# Fitting a nanobody to Csm2

A phenylalanine stands out from one helix of Csm2, a CRISPR system Cms protein from Campylobacterales. It lies in a hydrophobic patch bordered by charged side chains, and this patch is where our nanobody sits. Every structure and every effect on binding described here comes from computational prediction, and none has been measured.

The target sequence is: MAYNDYRNKPNSNQGHKSGGFDKPQATIPTIILDYIKHPNLFDEIAKEVALKISKTKSTQIRNFYDYVLDLNQQSKVKAFSEVLPFVKMLNSKVAYSKSRGHSSDEFVLMMQDCIKQVDSKEKLEIFKLFFEAVIGFSKK

The starting nanobody is: QLQLVESGGGLVQAGGSLRLSCTASGSAYSMGWFRQGPGKEREFVAYIDLSDGSTYYADSVKGRFTISRDNAKNTLYLQMNSLKSEDTAVYYCAASRRYFSVPDVWGKGTRVTVSS

Predicted complex (target, then binder):
């Protein structure tokens, strides 16, 4: 069994490049929010993602973690259908953070990929735990 | 405390339109609409972030419903077009007094019935 899936790029951002020179296309490791199927989620994958998002300001990373933590706490006492829209809204917030130069493309990719997978309160909790591991490896 | 009062509910034929209103007695960071059909959990319909005007919709209502706000009147609207029988529900106005939190203030609801 090949155990190098986390090195495969999960998607590509094909947006137009401007500014008169080519930039490398941003990539992050594949993130699958299922620690049973992917037991390296909270260690190897989280460590690699922490390195990839290192250009993002640590205050921005903490702010987005705090949003996810609050939403996870709300999901324990409210119906998931009431929480999920606010999880999805984080995509708009991270896009705005990037437009202001506070978040890197890699951080946007991490958020988009993880949010896409959150379809239950169990997945939301896994997302929170993964994010927590990423912060732990970011050490700034 | 912030109070929310809905109006505009009623009986309408499938394919018809209806506009709901929600007047707020104070400030909110965000507002929206939820609905509860017979025997169902209350579900998200539409939401607006008042800090930047961003709008969000449940997939089941995209393209048919439009959320908007009149800041001068402190009133939230839900324009509902192309109504279907599955849109039959009590519609609740909801608001969050904290940024990016689920609603913590709810209206009493207004009933919408869509007949075939």
């Amino acid at each position: 069994m090949a155990y190098n899936d986390y090195r495969n790029k999960p998607n590509s951002n094909q947006g137009h490049k401007s500014g008169g020179f080519d930039k490398p296309q941003a990539t992050i490791p594949t993130i699958i929010l299922d620690y049973i199927k992917h037991p390296n989620l909270f260690d190897e994958i989280a460590k690699e993602v922490a390195l990839k998002i290192s250009k993002t300001k640590s205050t921005q990373i903490r702010n987005f973690y705090d949003y996810v933590l609050d939403l996870n706490q709300q999901s324990k006492v409210k119906a998931f259908s009431e929480v999920l829209p606010f999880v999805k809204m984080l995509n708009s917030k991270v896009a705005y953070s990037k437009s202001r130069g506070h978040s890197s493309d890699e951080f946007v990719l991490m958020m988009q990929d993880c949010i896409k997978q959150v379809d239950s309160k169990e997945k939301l909790e896994i997302f929170k735990l993964f994010f927590e591991a990423v912060i732990g490896f970011s050490k700034k | 405390q912030l109070q929310l009062v809905e109006s505009g509910g009623g009986l309408v034929q499938a394919g018809g339109s209806l506009r709901l209103s929600c007047t707020a007695s104070g400030s909110a960071y965000s507002m929206g609409w939820f609905r509860q059909g017979p025997g169902k959990e209350r579900e998200f319909v539409a939401y607006i972030d008042l800090s930047d005007g961003s709008t969000y919709y449940a997939d089941s209502v995209k393209g048919r419903f439009t959320i908007s706000r009149d800041n001068a009147k402190n009133t939230l609207y839900l324009q509902m077009n192309s109504l279907k029988s599955e849109d039959t529900a009590v519609y609740y106005c909801a608001a969050s007094r904290r940024y990016f939190s689920v609603p913590d203030v709810w209206g009493k609801g207004t009933r919408v019935t869509v007949s075939s």

Residues are numbered sequentially along each chain, without an antibody numbering scheme. The phenylalanine is target Phe86, and binder Phe34, Tyr47, Val102 and Pro103 gather around it. At the border, binder Arg42, Asp49 and Arg98 form salt bridges with target Glu82, Lys93 and Asp70, respectively. Each mutant is made from, and compared with, the best design so far, called the incumbent.

## 1. F100D

Binder Phe100 rests against target Tyr67, Met89, Leu90 and Lys93. Does F100D improve binding, or is it a liability?

It is predicted to be a severe liability, and the mutant cannot be placed reliably on the target. Although Lys93 offers a positive charge nearby, aspartate probably loses too much nonpolar contact and is costly to bury.

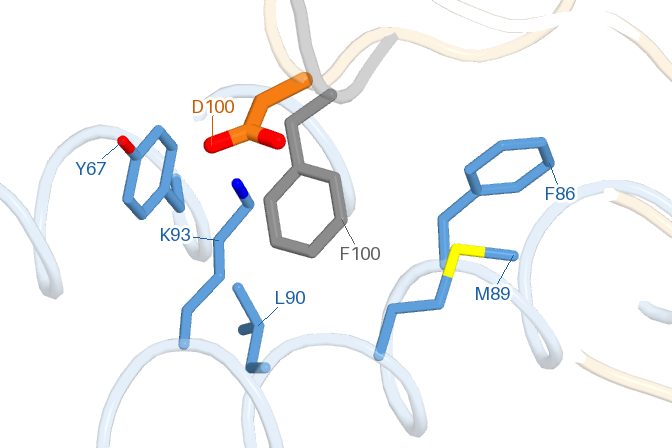
F100D is laid onto the earlier design's pose, with the old side chain gray, the new one orange, and target Tyr67, Phe86, Met89, Leu90 and Lys93 blue. Each close-up shows one of several predicted models, with close polar atoms joined by dashes; only those that persist from model to model count as bonds in the text.

## 2. V102N

Binder Val102 nestles among target Gln74, Lys78, Val83 and Phe86. What does V102N do to binding?

It greatly impairs predicted binding, leaving no trustworthy arrangement of the complex. Asparagine is close to valine in size, so polarity is the likely problem: the side chains of Val83 and Phe86 cannot replace the water an amide gives up.

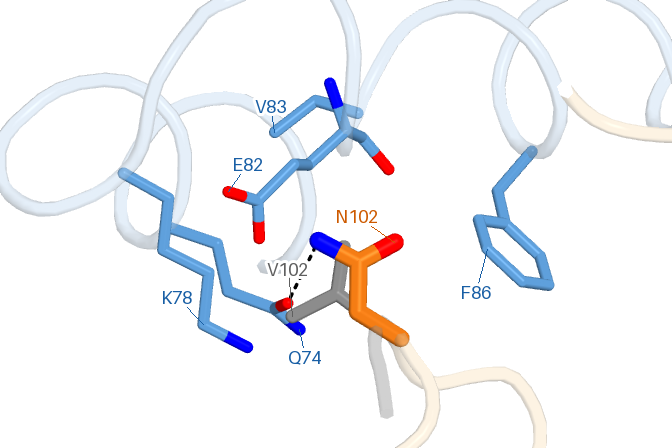
V102N is shown with target Gln74, Lys78, Glu82, Val83 and Phe86.

## 3. Y47E

Binder Tyr47 lies against target Phe86 and Met89. What would you expect from Y47E?

Expect much weaker binding, according to the prediction. The mutant's position is uncertain, but glutamate is presumably a poor substitute for a broad ring covering hydrophobic side chains.

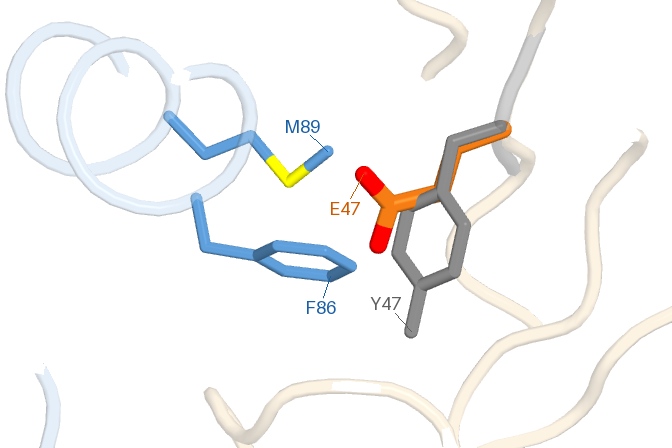
Y47E is laid onto the earlier design's pose beside target Phe86 and Met89.

## 4. F100Y

Suppose F100Y adds a hydroxyl to the binder ring that touches target Tyr67, Met89, Leu90 and Lys93. Is binding predicted to drop?

Yes, though less steeply than with aspartate. No dependable pose emerges. Keeping the ring may preserve some hydrophobic character, while the hydroxyl adds length and polarity where neither seems welcome.

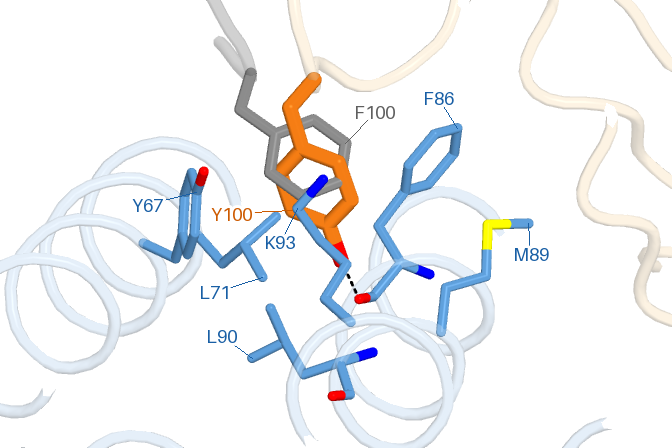
F100Y appears among target Tyr67, Leu71, Phe86, Met89, Leu90 and Lys93.

## 5. S101F

Binder Ser101 only grazes target Asp70, Gln74 and Phe86. Would S101F help or hurt the interaction?

It is predicted to hurt badly, and the modelled complex becomes unreliable. Light contact need not mean spare room: a bulky ring may crowd the polar neighbors or distort the binder's loop.

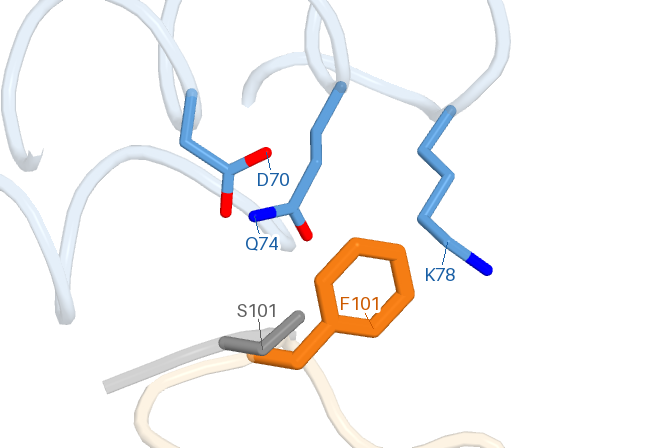
S101F is drawn with target Asp70, Gln74 and Lys78.

## 6. Y47D

Y47D puts aspartate in place of the binder tyrosine covering target Phe86 and Met89. Does this mutant lose affinity?

Yes, predicted affinity falls sharply, with no convincing placement on the target. Both acids fare poorly here, which suggests that losing the ring, gaining a charge, or both matter more than the acid's length.

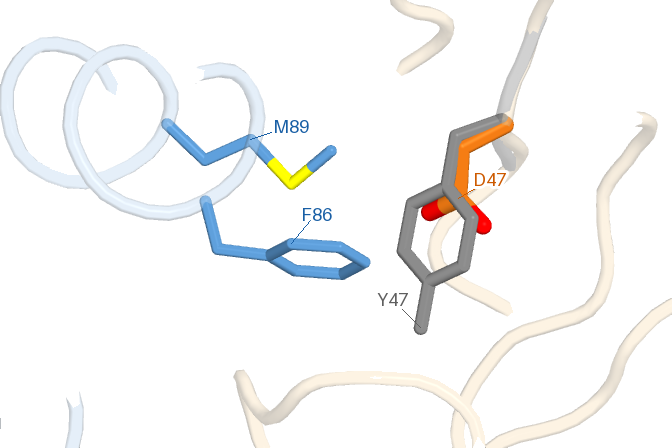
Y47D is overlaid on the earlier design's pose near target Phe86 and Met89.

## 7. F100L

F100L trades the binder ring beside target Tyr67, Met89, Leu90 and Lys93 for a branched aliphatic side chain. Does it improve binding, or is it a liability?

It improves predicted binding greatly, and this mutant becomes the incumbent. Leu100 keeps the contacts with Tyr67, Leu90 and Lys93 but gives up Met89, while binder Asp52 gains a salt bridge to target Lys93. Leucine is smaller yet still hydrophobic, so it may let the surrounding interface settle more comfortably.

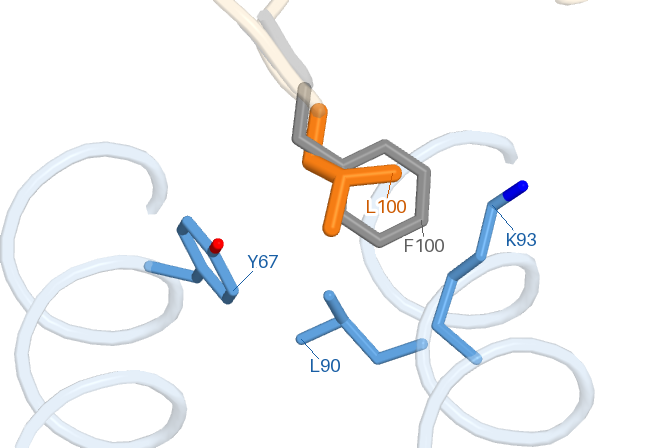
F100L is shown with the old binder laid onto the new pose, beside target Tyr67, Leu90 and Lys93.

## 8. S96K

In the incumbent, now carrying Leu100, binder Ser96 makes only glancing contact with target Phe86. What does S96K do to binding?

It severely impairs computed binding, and the nanobody's placement becomes doubtful. A long, charged lysine probably disrupts the hydrophobic packing around Phe86, which a small serine leaves undisturbed.

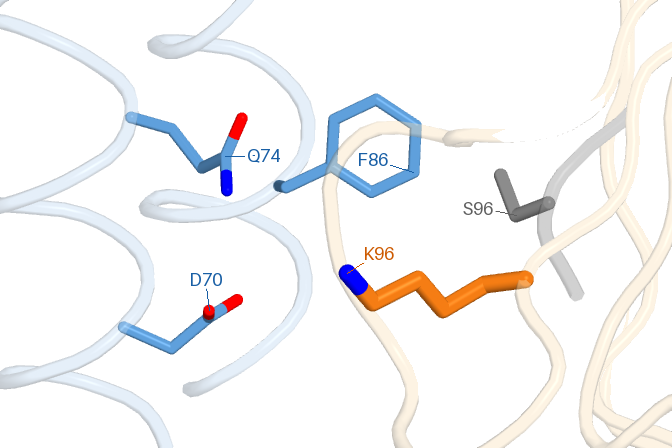
S96K appears with target Asp70, Gln74 and Phe86.

## 9. Y56T

Binder Tyr56 leans on target Met89 and hydrogen-bonds to target Ser92. What would you expect if Y56T were applied?

Expect weaker binding, as modelled. Thr56 still touches Met89, but the bond to Ser92 disappears. Threonine also has a hydroxyl, yet apparently lacks the reach to put it in the same place.

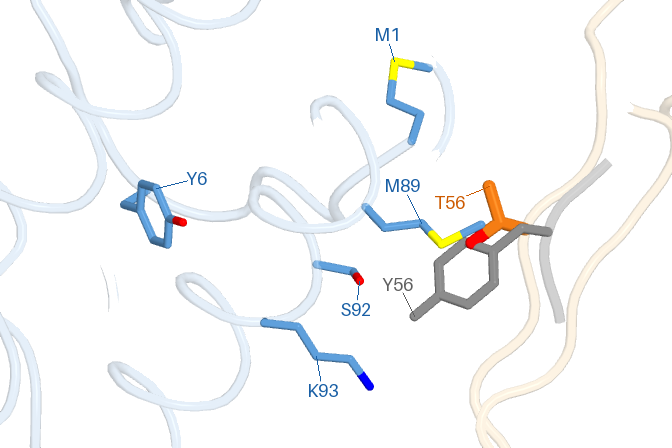
Y56T is shown with target Met1, Tyr6, Met89, Ser92 and Lys93.

## 10. Y99F

Binder Tyr99 sits against target Tyr67. If Y99F removes its hydroxyl, is binding predicted to drop?

Yes, it is predicted to drop. Phe99 still meets Tyr67, while elsewhere binder Glu41 loses a hydrogen bond to target Ser81. A small shift of the whole binder is possible, but the local contacts do not explain the result.

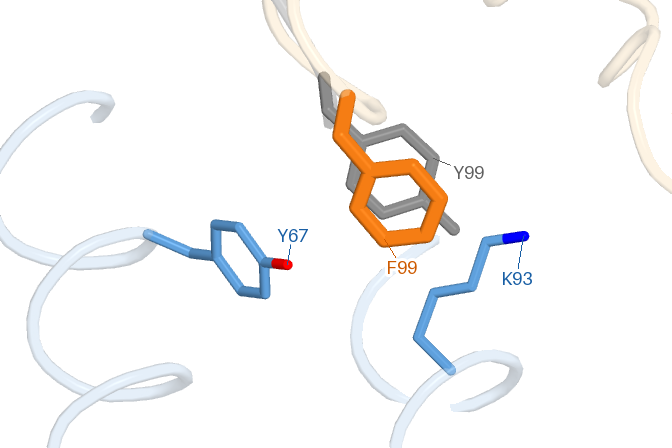
Y99F is drawn beside target Tyr67 and Lys93.

## 11. L100N

Binder Leu100 fits against target Tyr67, Leu90 and Lys93. Would L100N, which brings an amide of similar shape, help or hurt?

It hurts predicted binding considerably. Asn100 retains Tyr67 and Lys93 but loses Leu90, and the salt bridge from binder Asp52 to Lys93 goes too. A new backbone hydrogen bond between binder Pro103 and target Lys78 does not compensate. Leucine's hydrophobicity seems to matter along with its shape.

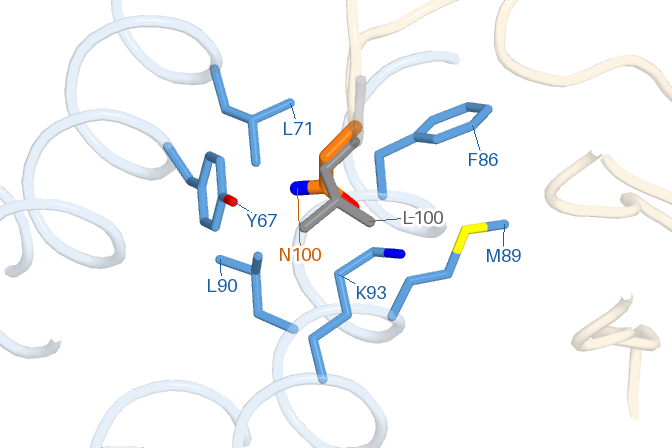
L100N appears among target Tyr67, Leu71, Phe86, Met89, Leu90 and Lys93.

## 12. S51I

Binder Ser51 has no consistent contact with the target. Does the S51I mutant lose affinity?

No, it gains predicted affinity, and the mutation joins F100L in the incumbent. Ile51 makes no lasting target contact either, so the contacts leave the gain unexplained. It might help position neighboring binder Asp52, but that is conjecture.

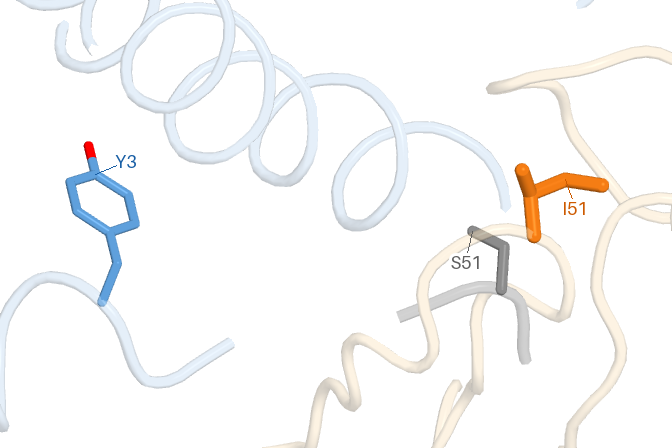
S51I is shown with target Tyr3.

## 13. D52Q

Binder Asp52 forms a salt bridge with target Lys93. Is D52Q an improvement or a liability?

It is a major predicted liability. Gln52 hydrogen-bonds to Lys93 and touches target Tyr96, and binder Arg42 gains a backbone hydrogen bond with target Ser81. However, binder Tyr56 loses a hydrogen bond to Lys93, and binder Leu100 parts from target Leu90. The charge pair probably holds this region together better than a neutral amide can.

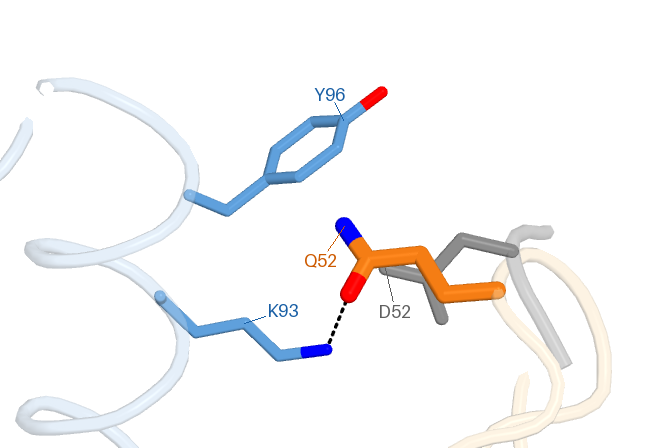
D52Q is drawn with target Lys93 and Tyr96.

## 14. L100S

L100S shortens the binder side chain that meets target Tyr67, Leu90 and Lys93. What does that do to binding?

It weakens predicted binding drastically, and no credible pose remains. Serine is likely too small and polar to cover this surface, consistent with the losses for aspartate and asparagine.

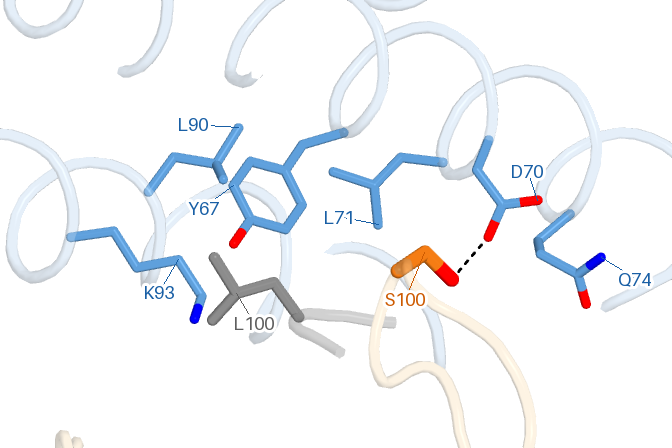
L100S appears with target Tyr67, Asp70, Leu71, Gln74, Leu90 and Lys93.

## 15. S54I

Binder Ser54 just brushes target Lys93. What would you expect from S54I?

Expect weaker binding, going by the calculation. Ile54 also only skims Lys93, so the contacts give no clear cause. The larger side chain may add exposed hydrophobic surface without useful packing.

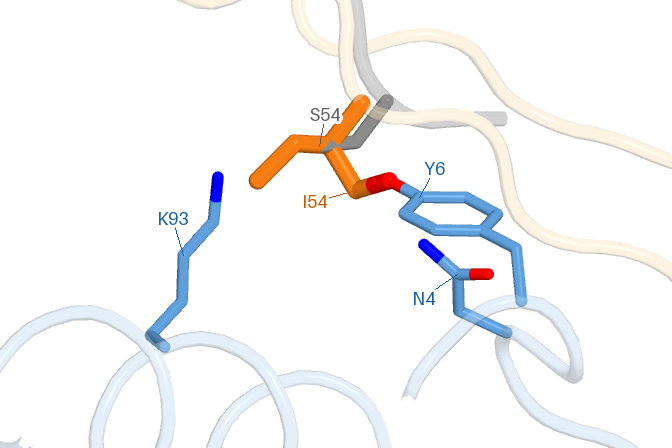
S54I is shown with target Asn4, Tyr6 and Lys93.

## What Csm2 asks of a binder

The best design carries F100L and S51I. It has a confidently modelled interface and is predicted to bind far better than the starting nanobody.

Its sequence is: QLQLVESGGGLVQAGGSLRLSCTASGSAYSMGWFRQGPGKEREFVAYIDLIDGSTYYADSVKGRFTISRDNAKNTLYLQMNSLKSEDTAVYYCAASRRYLSVPDVWGKGTRVTVSS

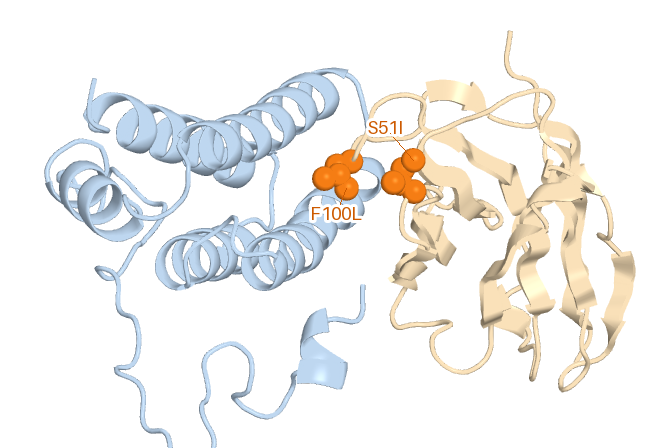
The final complex shows the target in pale blue and the binder in pale orange, with the changed side chains, Ile51 and Leu100, as orange spheres.

The predictions favor a closely fitted hydrophobic center. At binder position 100, facing target Tyr67, Leu90 and Lys93, leucine outperforms both the larger rings and the polar residues tried. Binder Tyr47 and Val102 are preferred to their acidic or polar replacements around target Phe86. Binder Phe34, Phe44 and Pro103 complete this center, although no mutant tests them.

At the border, the predictions favor complementary charge and sufficient reach. Target Lys93 pairs with binder Asp49 and Asp52, and the acid at 52 does much better than glutamine. Tyrosine is favored at binder position 56, where it reaches target Ser92 and Lys93, and at 99, beside target Tyr67. Binder Arg42 and Arg98 keep their untested salt bridges to target Glu82 and Asp70.

Serine remains preferred at binder positions 54, 96 and 101, the last hydrogen-bonding to target Asp70 in the final model, while isoleucine is favored at 51 for no evident reason. Above all, the predictions argue against putting charged or polar groups in the hydrophobic center, and against enlarging a side chain merely because its contact with the target is light.